# Substitutions in a minibinder against a DUF4825 protein

The target is a DUF4825 domain-containing protein from Bacillales, possibly one domain of it: MKKISRYICFSMLMLLLLNGCGFNNGGNNSSSQDIFQHKGSVIGDNSAVINIIGQLQRNQEFEELSLETKEKPYGMSLTYGNIDSNITEKEYKEMAIYNATFLFALIDNAEWITFNFDDKYKIDRSQLQDWYDEDLNKFTNEEELETFVQKTIDENKINQLFTKS

The starting design is a 90-residue helical minibinder: DLYEELKEEVERAIREGKSPEEINQMVSDIISEYLENGDLDPKEARLALLQLRQDLYELLKDNPDDEKYQELYENFTEMFRRLRALEESQ

Here is the predicted structure of the unmutated complex.
Amino acid sequence: MKKISRYICFSMLMLLLLNGCGFNNGGNNSSSQDIFQHKGSVIGDNSAVINIIGQLQRNQEFEELSLETKEKPYGMSLTYGNIDSNITEKEYKEMAIYNATFLFALIDNAEWITFNFDDKYKIDRSQLQDWYDEDLNKFTNEEELETFVQKTIDENKINQLFTKS
Amino acid sequence: DLYEELKEEVERAIREGKSPEEINQMVSDIISEYLENGDLDPKEARLALLQLRQDLYELLKDNPDDEKYQELYENFTEMFRRLRALEESQ
């Protein structure tokens, strides 16, 4: 038995403590499935931010993160590419709202997010919370937040958030 | 843990003066081994590579004219696209 095989088995044991079994037959739900494990992260935690983005909408099209943490207000820019040309502007805006809502709910000190597609869509935490009439920090689990976001998007006019100056 | 191994190996290779091509090959070999052994899937590998590239982005902010860091960033971006294509084929 090779030395590398023993070390891999030992490391995988520590990883399996959370999952209970392997997903060798195409199960792609990994140990990072609970996005709210990242609640309370700070924007400077690159790994937490990337793992959150990896569980959000269109994570396959996500290409680049730029964190702005030298001066307040802290924020980030997310660049997406390889997006199907059939996606409508409304769908881009809805995705931006969904993803920003989760990022703000989980990352306490993020104050703005810019989504770069063909166009740029900036969302401020204060504007988003005013639009929802809710403090995003109140949410404690993924199902609660997802239900709230989707219901609000379905019931409200999203263009009010995207008045570009 | 793929990201932690990549971070350690890339940091060592940079200190040793390895070329961007040598570092790119090393990163590709490590990722390929994890994928071939079934230790993770392409999405997990893509996210690990994104974390590594983000570390490099932060180095570029402090050293924006460094051609080696720029080339590494471009190389990791290309590798990221290959991992994404592999992920989509599943």

The binder's helices 3 and 4 meet a site that includes a target helix bearing Ser47, Ile50 and Gly54, a short helical stretch at Asn59 and Gln60, and a strand from Glu63 to Leu67. All structures and binding changes here are computed, not measured. Each mutant is built from, and compared with, the best design so far.

## Lys43→His

Honestly, the Lys43→His mutant looks like a large step backward in predicted binding. Lys43, on helix 3, hydrogen-bonds to the backbone of target Gly54, whereas the mutant has no reliable placement on the target. Histidine is shorter and mostly uncharged, so it may fail to make that bond.

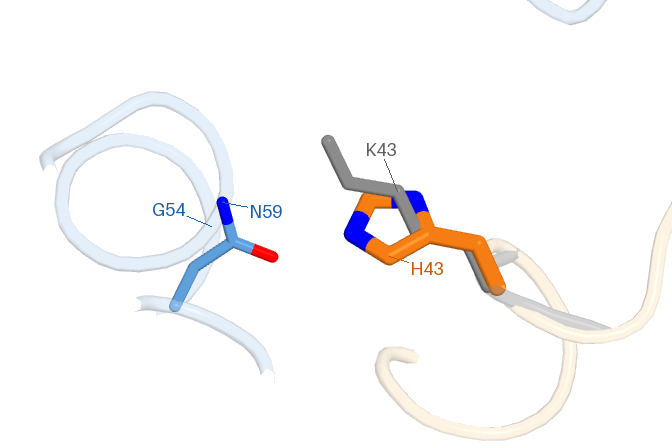
Lys43→His laid onto the earlier pose near target Gly54 and Asn59, with the old side chain gray, the new one orange and target residues blue. The close-ups each come from a single predicted structure, whose polar contacts are dashed; only those that persist from model to model count as bonds in the text.

## Tyr3→Leu and Arg84→Gln

The predicted grip of the Tyr3→Leu, Arg84→Gln variant loosens sharply. Tyr3, on helix 1, only grazes target Ser47. Arg84, on helix 4, hydrogen-bonds to the backbone of target Gln60 and forms a salt bridge with Glu63, which neutral glutamine cannot do. The mutant's pose is uncertain, and the lost charge is a plausible cause, though neither substitution is tested alone.

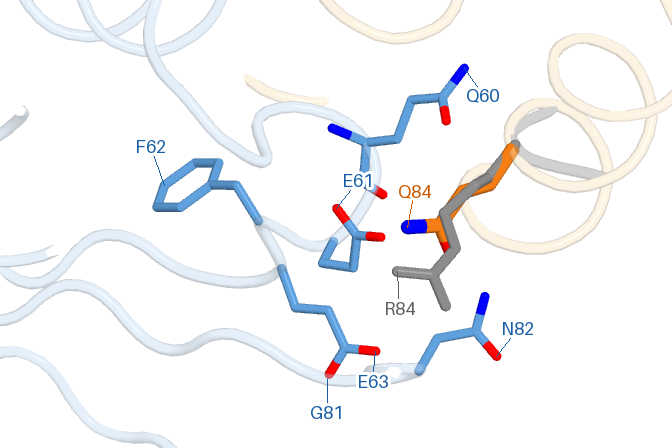
Arg84→Gln laid onto the earlier pose near target Gln60 to Glu63.

## Glu71→Arg

Under Glu71→Arg, predicted affinity holds steady. Neither side chain keeps contact with the target from this helix 4 position, which probably explains why a charge reversal matters so little, even though the pose shifts. Glu71 stays.

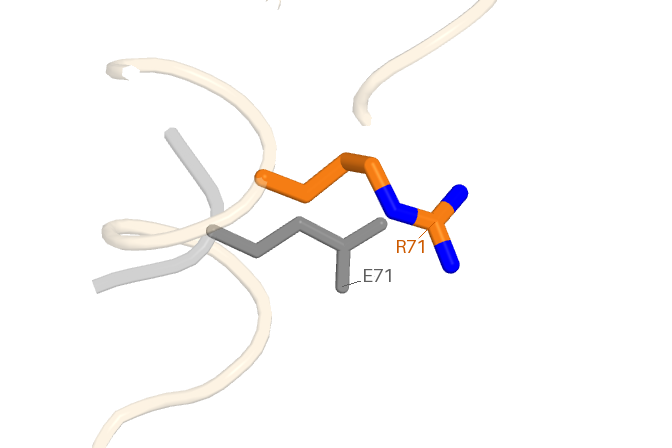
Glu71→Arg, with no target residue close enough to draw.

## Lys43→Arg

For Lys43→Arg, the model expects binding to fall steeply. It cannot place this mutant with confidence, although arginine keeps the positive charge. Since histidine also fares badly, the bond to target Gly54 seems to need lysine's particular reach and compact tip.

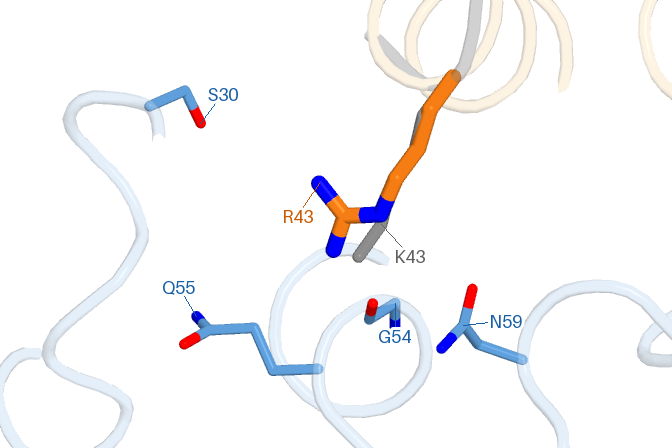
Lys43→Arg laid onto the earlier pose near target Gly54, Gln55 and Asn59.

## Tyr57→Lys

The Tyr57→Lys mutant looks like a large improvement in predicted binding. Tyr57, on helix 3, rests against target Ser66 and hydrogen-bonds to it. Lysine keeps a bond to Ser66, adds one to the Leu65 backbone and forms a salt bridge with Glu64. The pose shifts, and binder Arg81 pairs with target Glu63. A flexible, positive side chain appears well suited to this acidic strand, and Lys57 is carried forward.

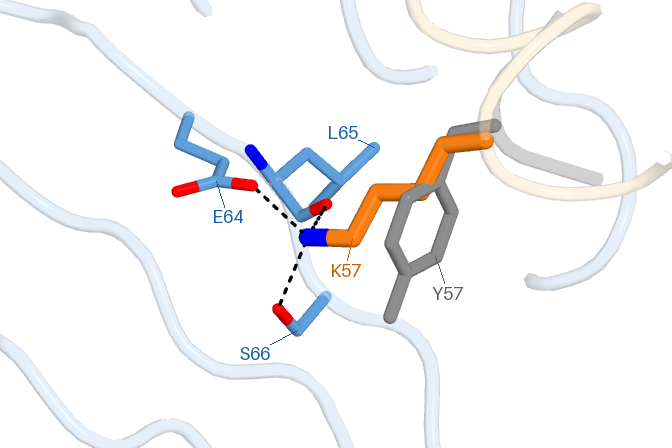
Tyr57→Lys beside target Glu64, Leu65 and Ser66, with the old binder laid onto the new pose.

## Lys57→Tyr and Glu71→Gln

With Lys57→Tyr and Glu71→Gln, the modelled grip loosens greatly. The pose shifts, and tyrosine retains only its Ser66 contacts, giving up target Glu64 and Leu65. Position 71 still has no lasting contact. This mirrors the previous mutant, so the reversal at 57 is the likely cause.

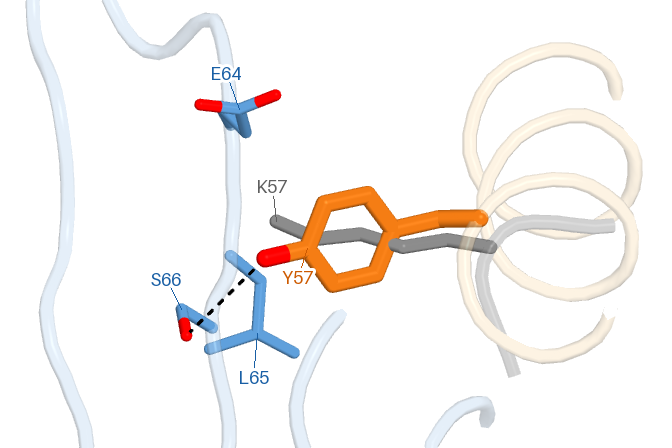
Lys57→Tyr beside target Glu64, Leu65 and Ser66.

## Pro42→Phe and Arg82→Val

Under Pro42→Phe with Arg82→Val, predicted affinity goes up. At the start of helix 3, proline has no stable target contact, while phenylalanine settles against target Phe23. On helix 4, Arg82 lies against target Tyr7 and Phe10 and hydrogen-bonds to Ser11; valine gives these up, and the pose shifts. Aromatic packing may help, as may removing a charge from a greasy surface, but the effects cannot be separated. Both substitutions are kept.

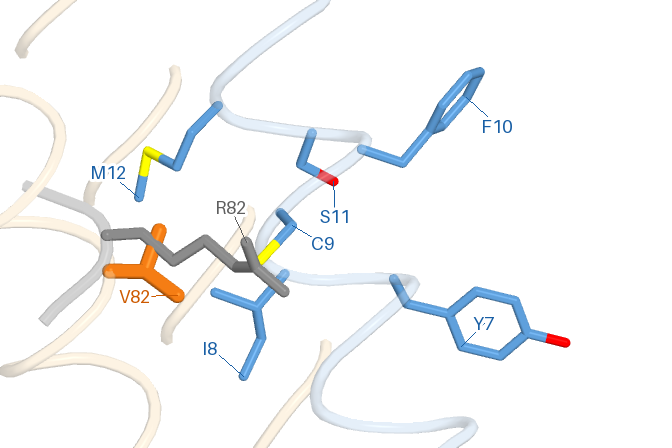
Arg82→Val beside target Tyr7 to Met12.

## Glu44→Leu and Arg46→Leu

For Glu44→Leu with Arg46→Leu, the model expects a steep fall in binding. On helix 3, Glu44 just brushes target Ser30, while Arg46 hydrogen-bonds to the side chain and backbone of Asn59 and leans on Gln60. The mutant finds no dependable pose. Leucines may suit this polar patch poorly, though either substitution could be responsible.

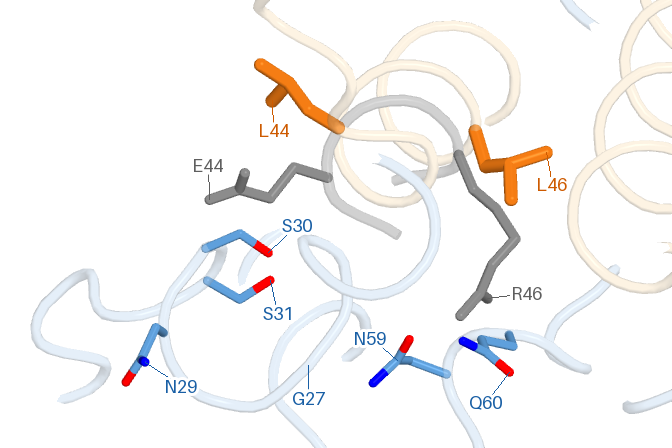
Arg46→Leu and Glu44→Leu near target Ser30, Asn59 and Gln60.

## Arg46→Trp and Gln54→Tyr

Honestly, the Arg46→Trp, Gln54→Tyr mutant looks like a wash in the predictions. Trp46 lies against target Asn59 without arginine's hydrogen bonds. Tyr54, on helix 3, loses glutamine's bond to the target Leu65 backbone but extends its packing from Asn46, Ile50 and Leu65 to Leu67.

As the pose shifts, binder Lys43 and Arg84 bond to Asn59 and Glu74 reaches target Met1, while Phe80 leaves Glu63. Gains may offset losses, so Arg46 is apparently replaceable in this setting. Neither substitution is kept.

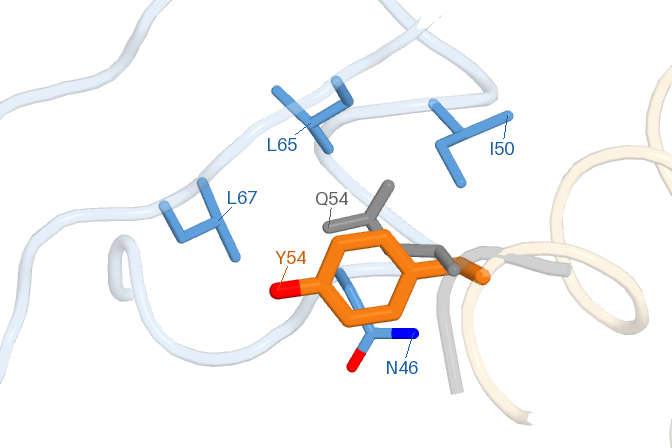
Gln54→Tyr among target Asn46, Ile50, Leu65 and Leu67.

## Asp39→Leu and Glu71→Lys

The computed grip of the Asp39→Leu, Glu71→Lys variant neither tightens nor loosens. Loop position 39 and helix position 71 lack persistent target contacts before and after. Binder Gln54 slips off target Ile50 at no evident cost, and the pair is set aside.

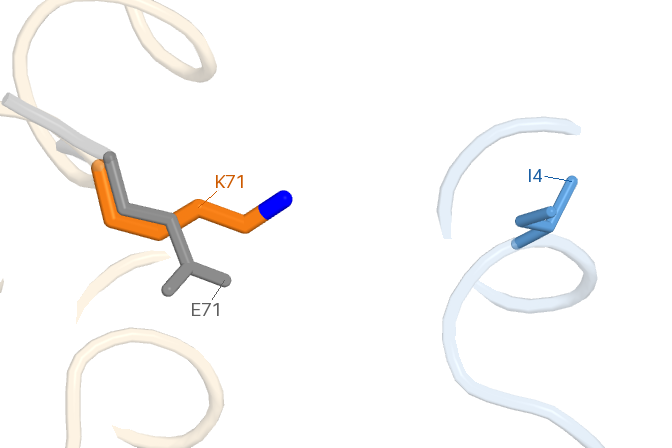
Glu71→Lys near target Ile4.

## Glu36→Lys

Under Glu36→Lys, expected affinity is about unchanged. On helix 2, glutamate has no firm contact and lysine merely skims target Phe23, which offers no charged partner. Binder Leu86 picks up target Leu13 while Gln54 loses Ile50. Glu36 stays.

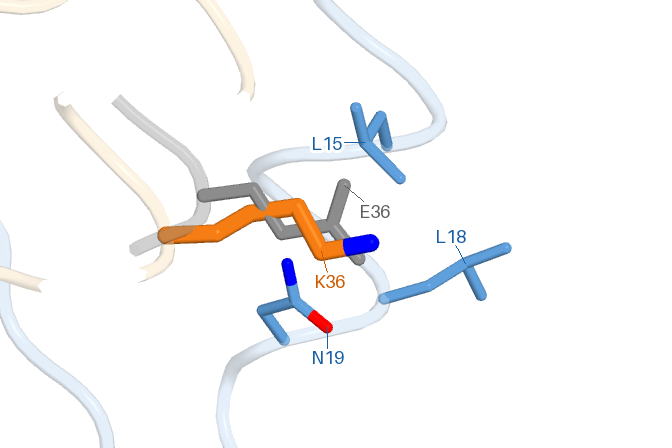
Glu36→Lys near target Leu15, Leu18 and Asn19.

## Leu50→Lys and Phe80→Ile

For Leu50→Lys with Phe80→Ile, the model expects far weaker binding. Leu50, on helix 3, nestles against target Ile50 and Phe62, and Phe80, on helix 4, covers Glu63. The mutant has no trustworthy placement. Burying a charge among hydrophobic residues is probably costly, although the smaller side chain at 80 may contribute.

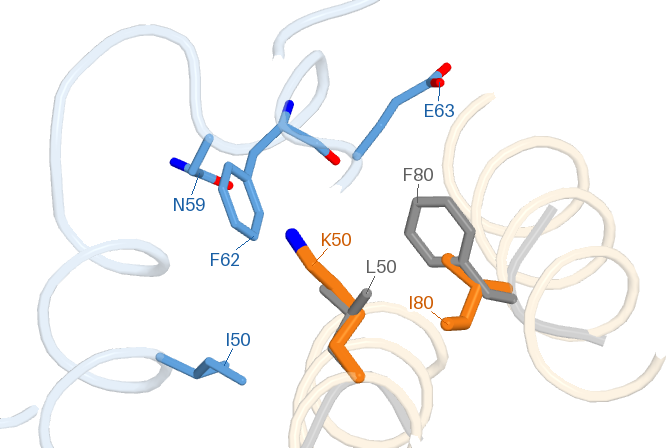
Leu50→Lys and Phe80→Ile laid onto the earlier pose near target Ile50, Phe62 and Glu63.

## Ser28→Ala

The Ser28→Ala mutant looks like a wash for modelled binding. Serine, on helix 2, makes no sustained contact, and alanine only brushes target Leu13, probably burying too little surface to matter. Ser28 stays.

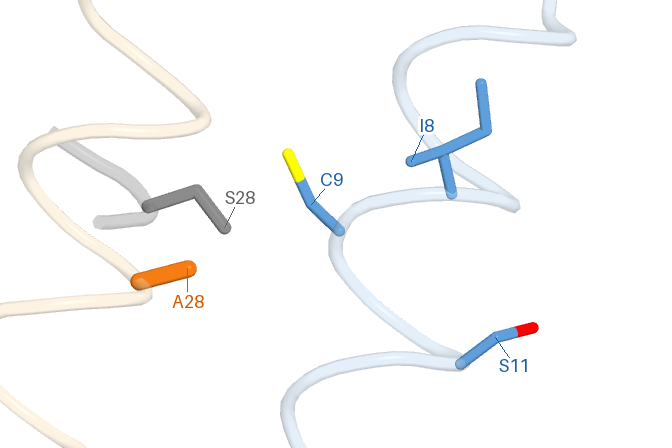
Ser28→Ala near target Ile8, Cys9 and Ser11.

## Leu47→Ile

The predicted grip of the Leu47→Ile variant tightens. Both side chains sit on helix 3 against target Gly54, so the visible differences lie elsewhere. Binder Tyr3 now rests on target Ser47, and binder Gln51 moves its hydrogen bond from that serine's side chain to its backbone. Isoleucine's branching may seat the helix better over the flat surface that glycine leaves. Ile47 is carried forward.

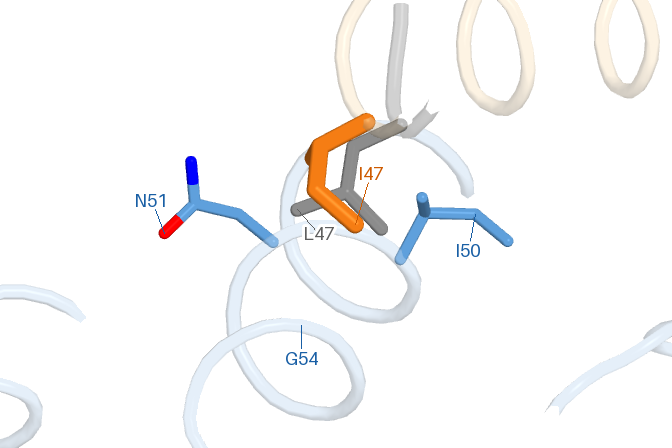
Leu47→Ile beside target Ile50, Asn51 and Gly54.

## Glu21→Ser

Under Glu21→Ser, computed affinity holds steady. Neither residue engages the target consistently from this helix 2 position, so losing the charge seems immaterial. Glu21 stays.

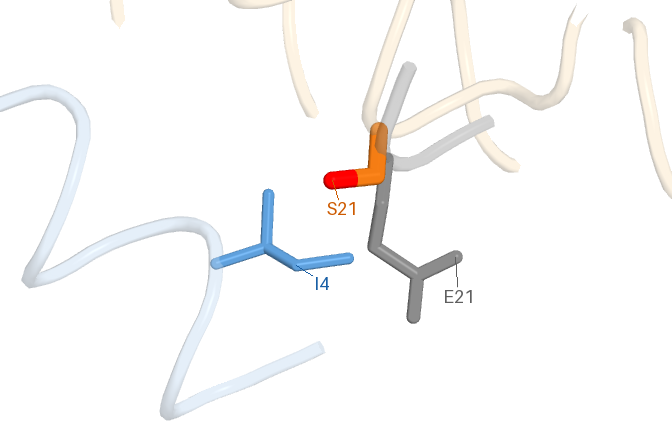
Glu21→Ser near target Ile4.

## Asp41→Asn and Leu86→Ala

For Asp41→Asn with Leu86→Ala, the model expects binding to hold. Loop residue 41 loses its faint contact with target Asn25 and Asn28. On helix 4, Leu86 lies against target Met12 and Leu16, whereas alanine only grazes Leu16. The salt bridge from binder Arg81 to target Glu63 also disappears. The contacts do not explain why these losses cost so little, and neither substitution is kept.

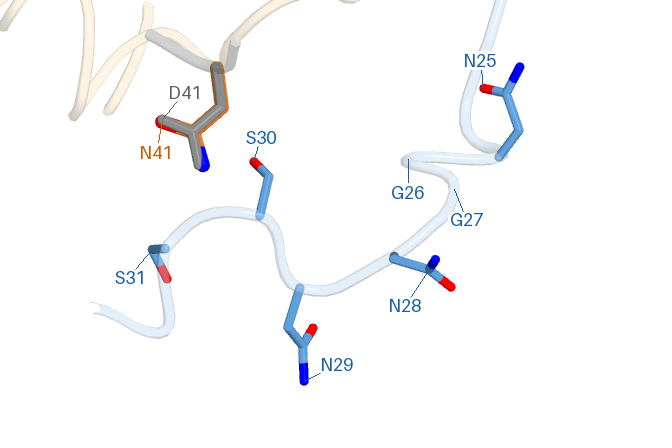
Asp41→Asn beside target Asn25 to Ser31.

## The resulting design

The best design overall carries Pro42→Phe, Leu47→Ile, Tyr57→Lys and Arg82→Val: DLYEELKEEVERAIREGKSPEEINQMVSDIISEYLENGDLDFKEARIALLQLRQDLKELLKDNPDDEKYQELYENFTEMFRVLRALEESQ

It is predicted to bind far better than the start, with a confidently modelled interface. Here Val82 lies against target Met12, and Phe42's contact with target Phe23 is no longer evident.

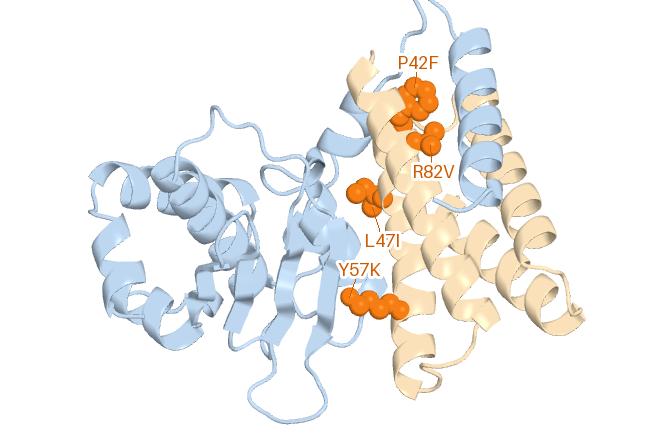
The final complex, with the target pale blue, the binder pale orange and side chains that differ from the start as orange spheres.

## What this target wants

The predictions favor positive side chains facing the target's acidic strand, most clearly binder Lys57 at Glu64 and probably Arg84 at Glu63. Along helix 3, they favor lysine at 43 and isoleucine at 47, both against target Gly54, and probably a hydrophobic residue at 50 against Phe62. Phe42 and Val82 are supported only as a pair.

They disfavor histidine or arginine at 43, tyrosine at 57, and leucines together at 44 and 46. The pairs Leu3 with Gln84 and Lys50 with Ile80 are also best avoided. The substitutions tried at binder positions 21, 28, 36, 39 and 71, which make little target contact, do little for predicted binding.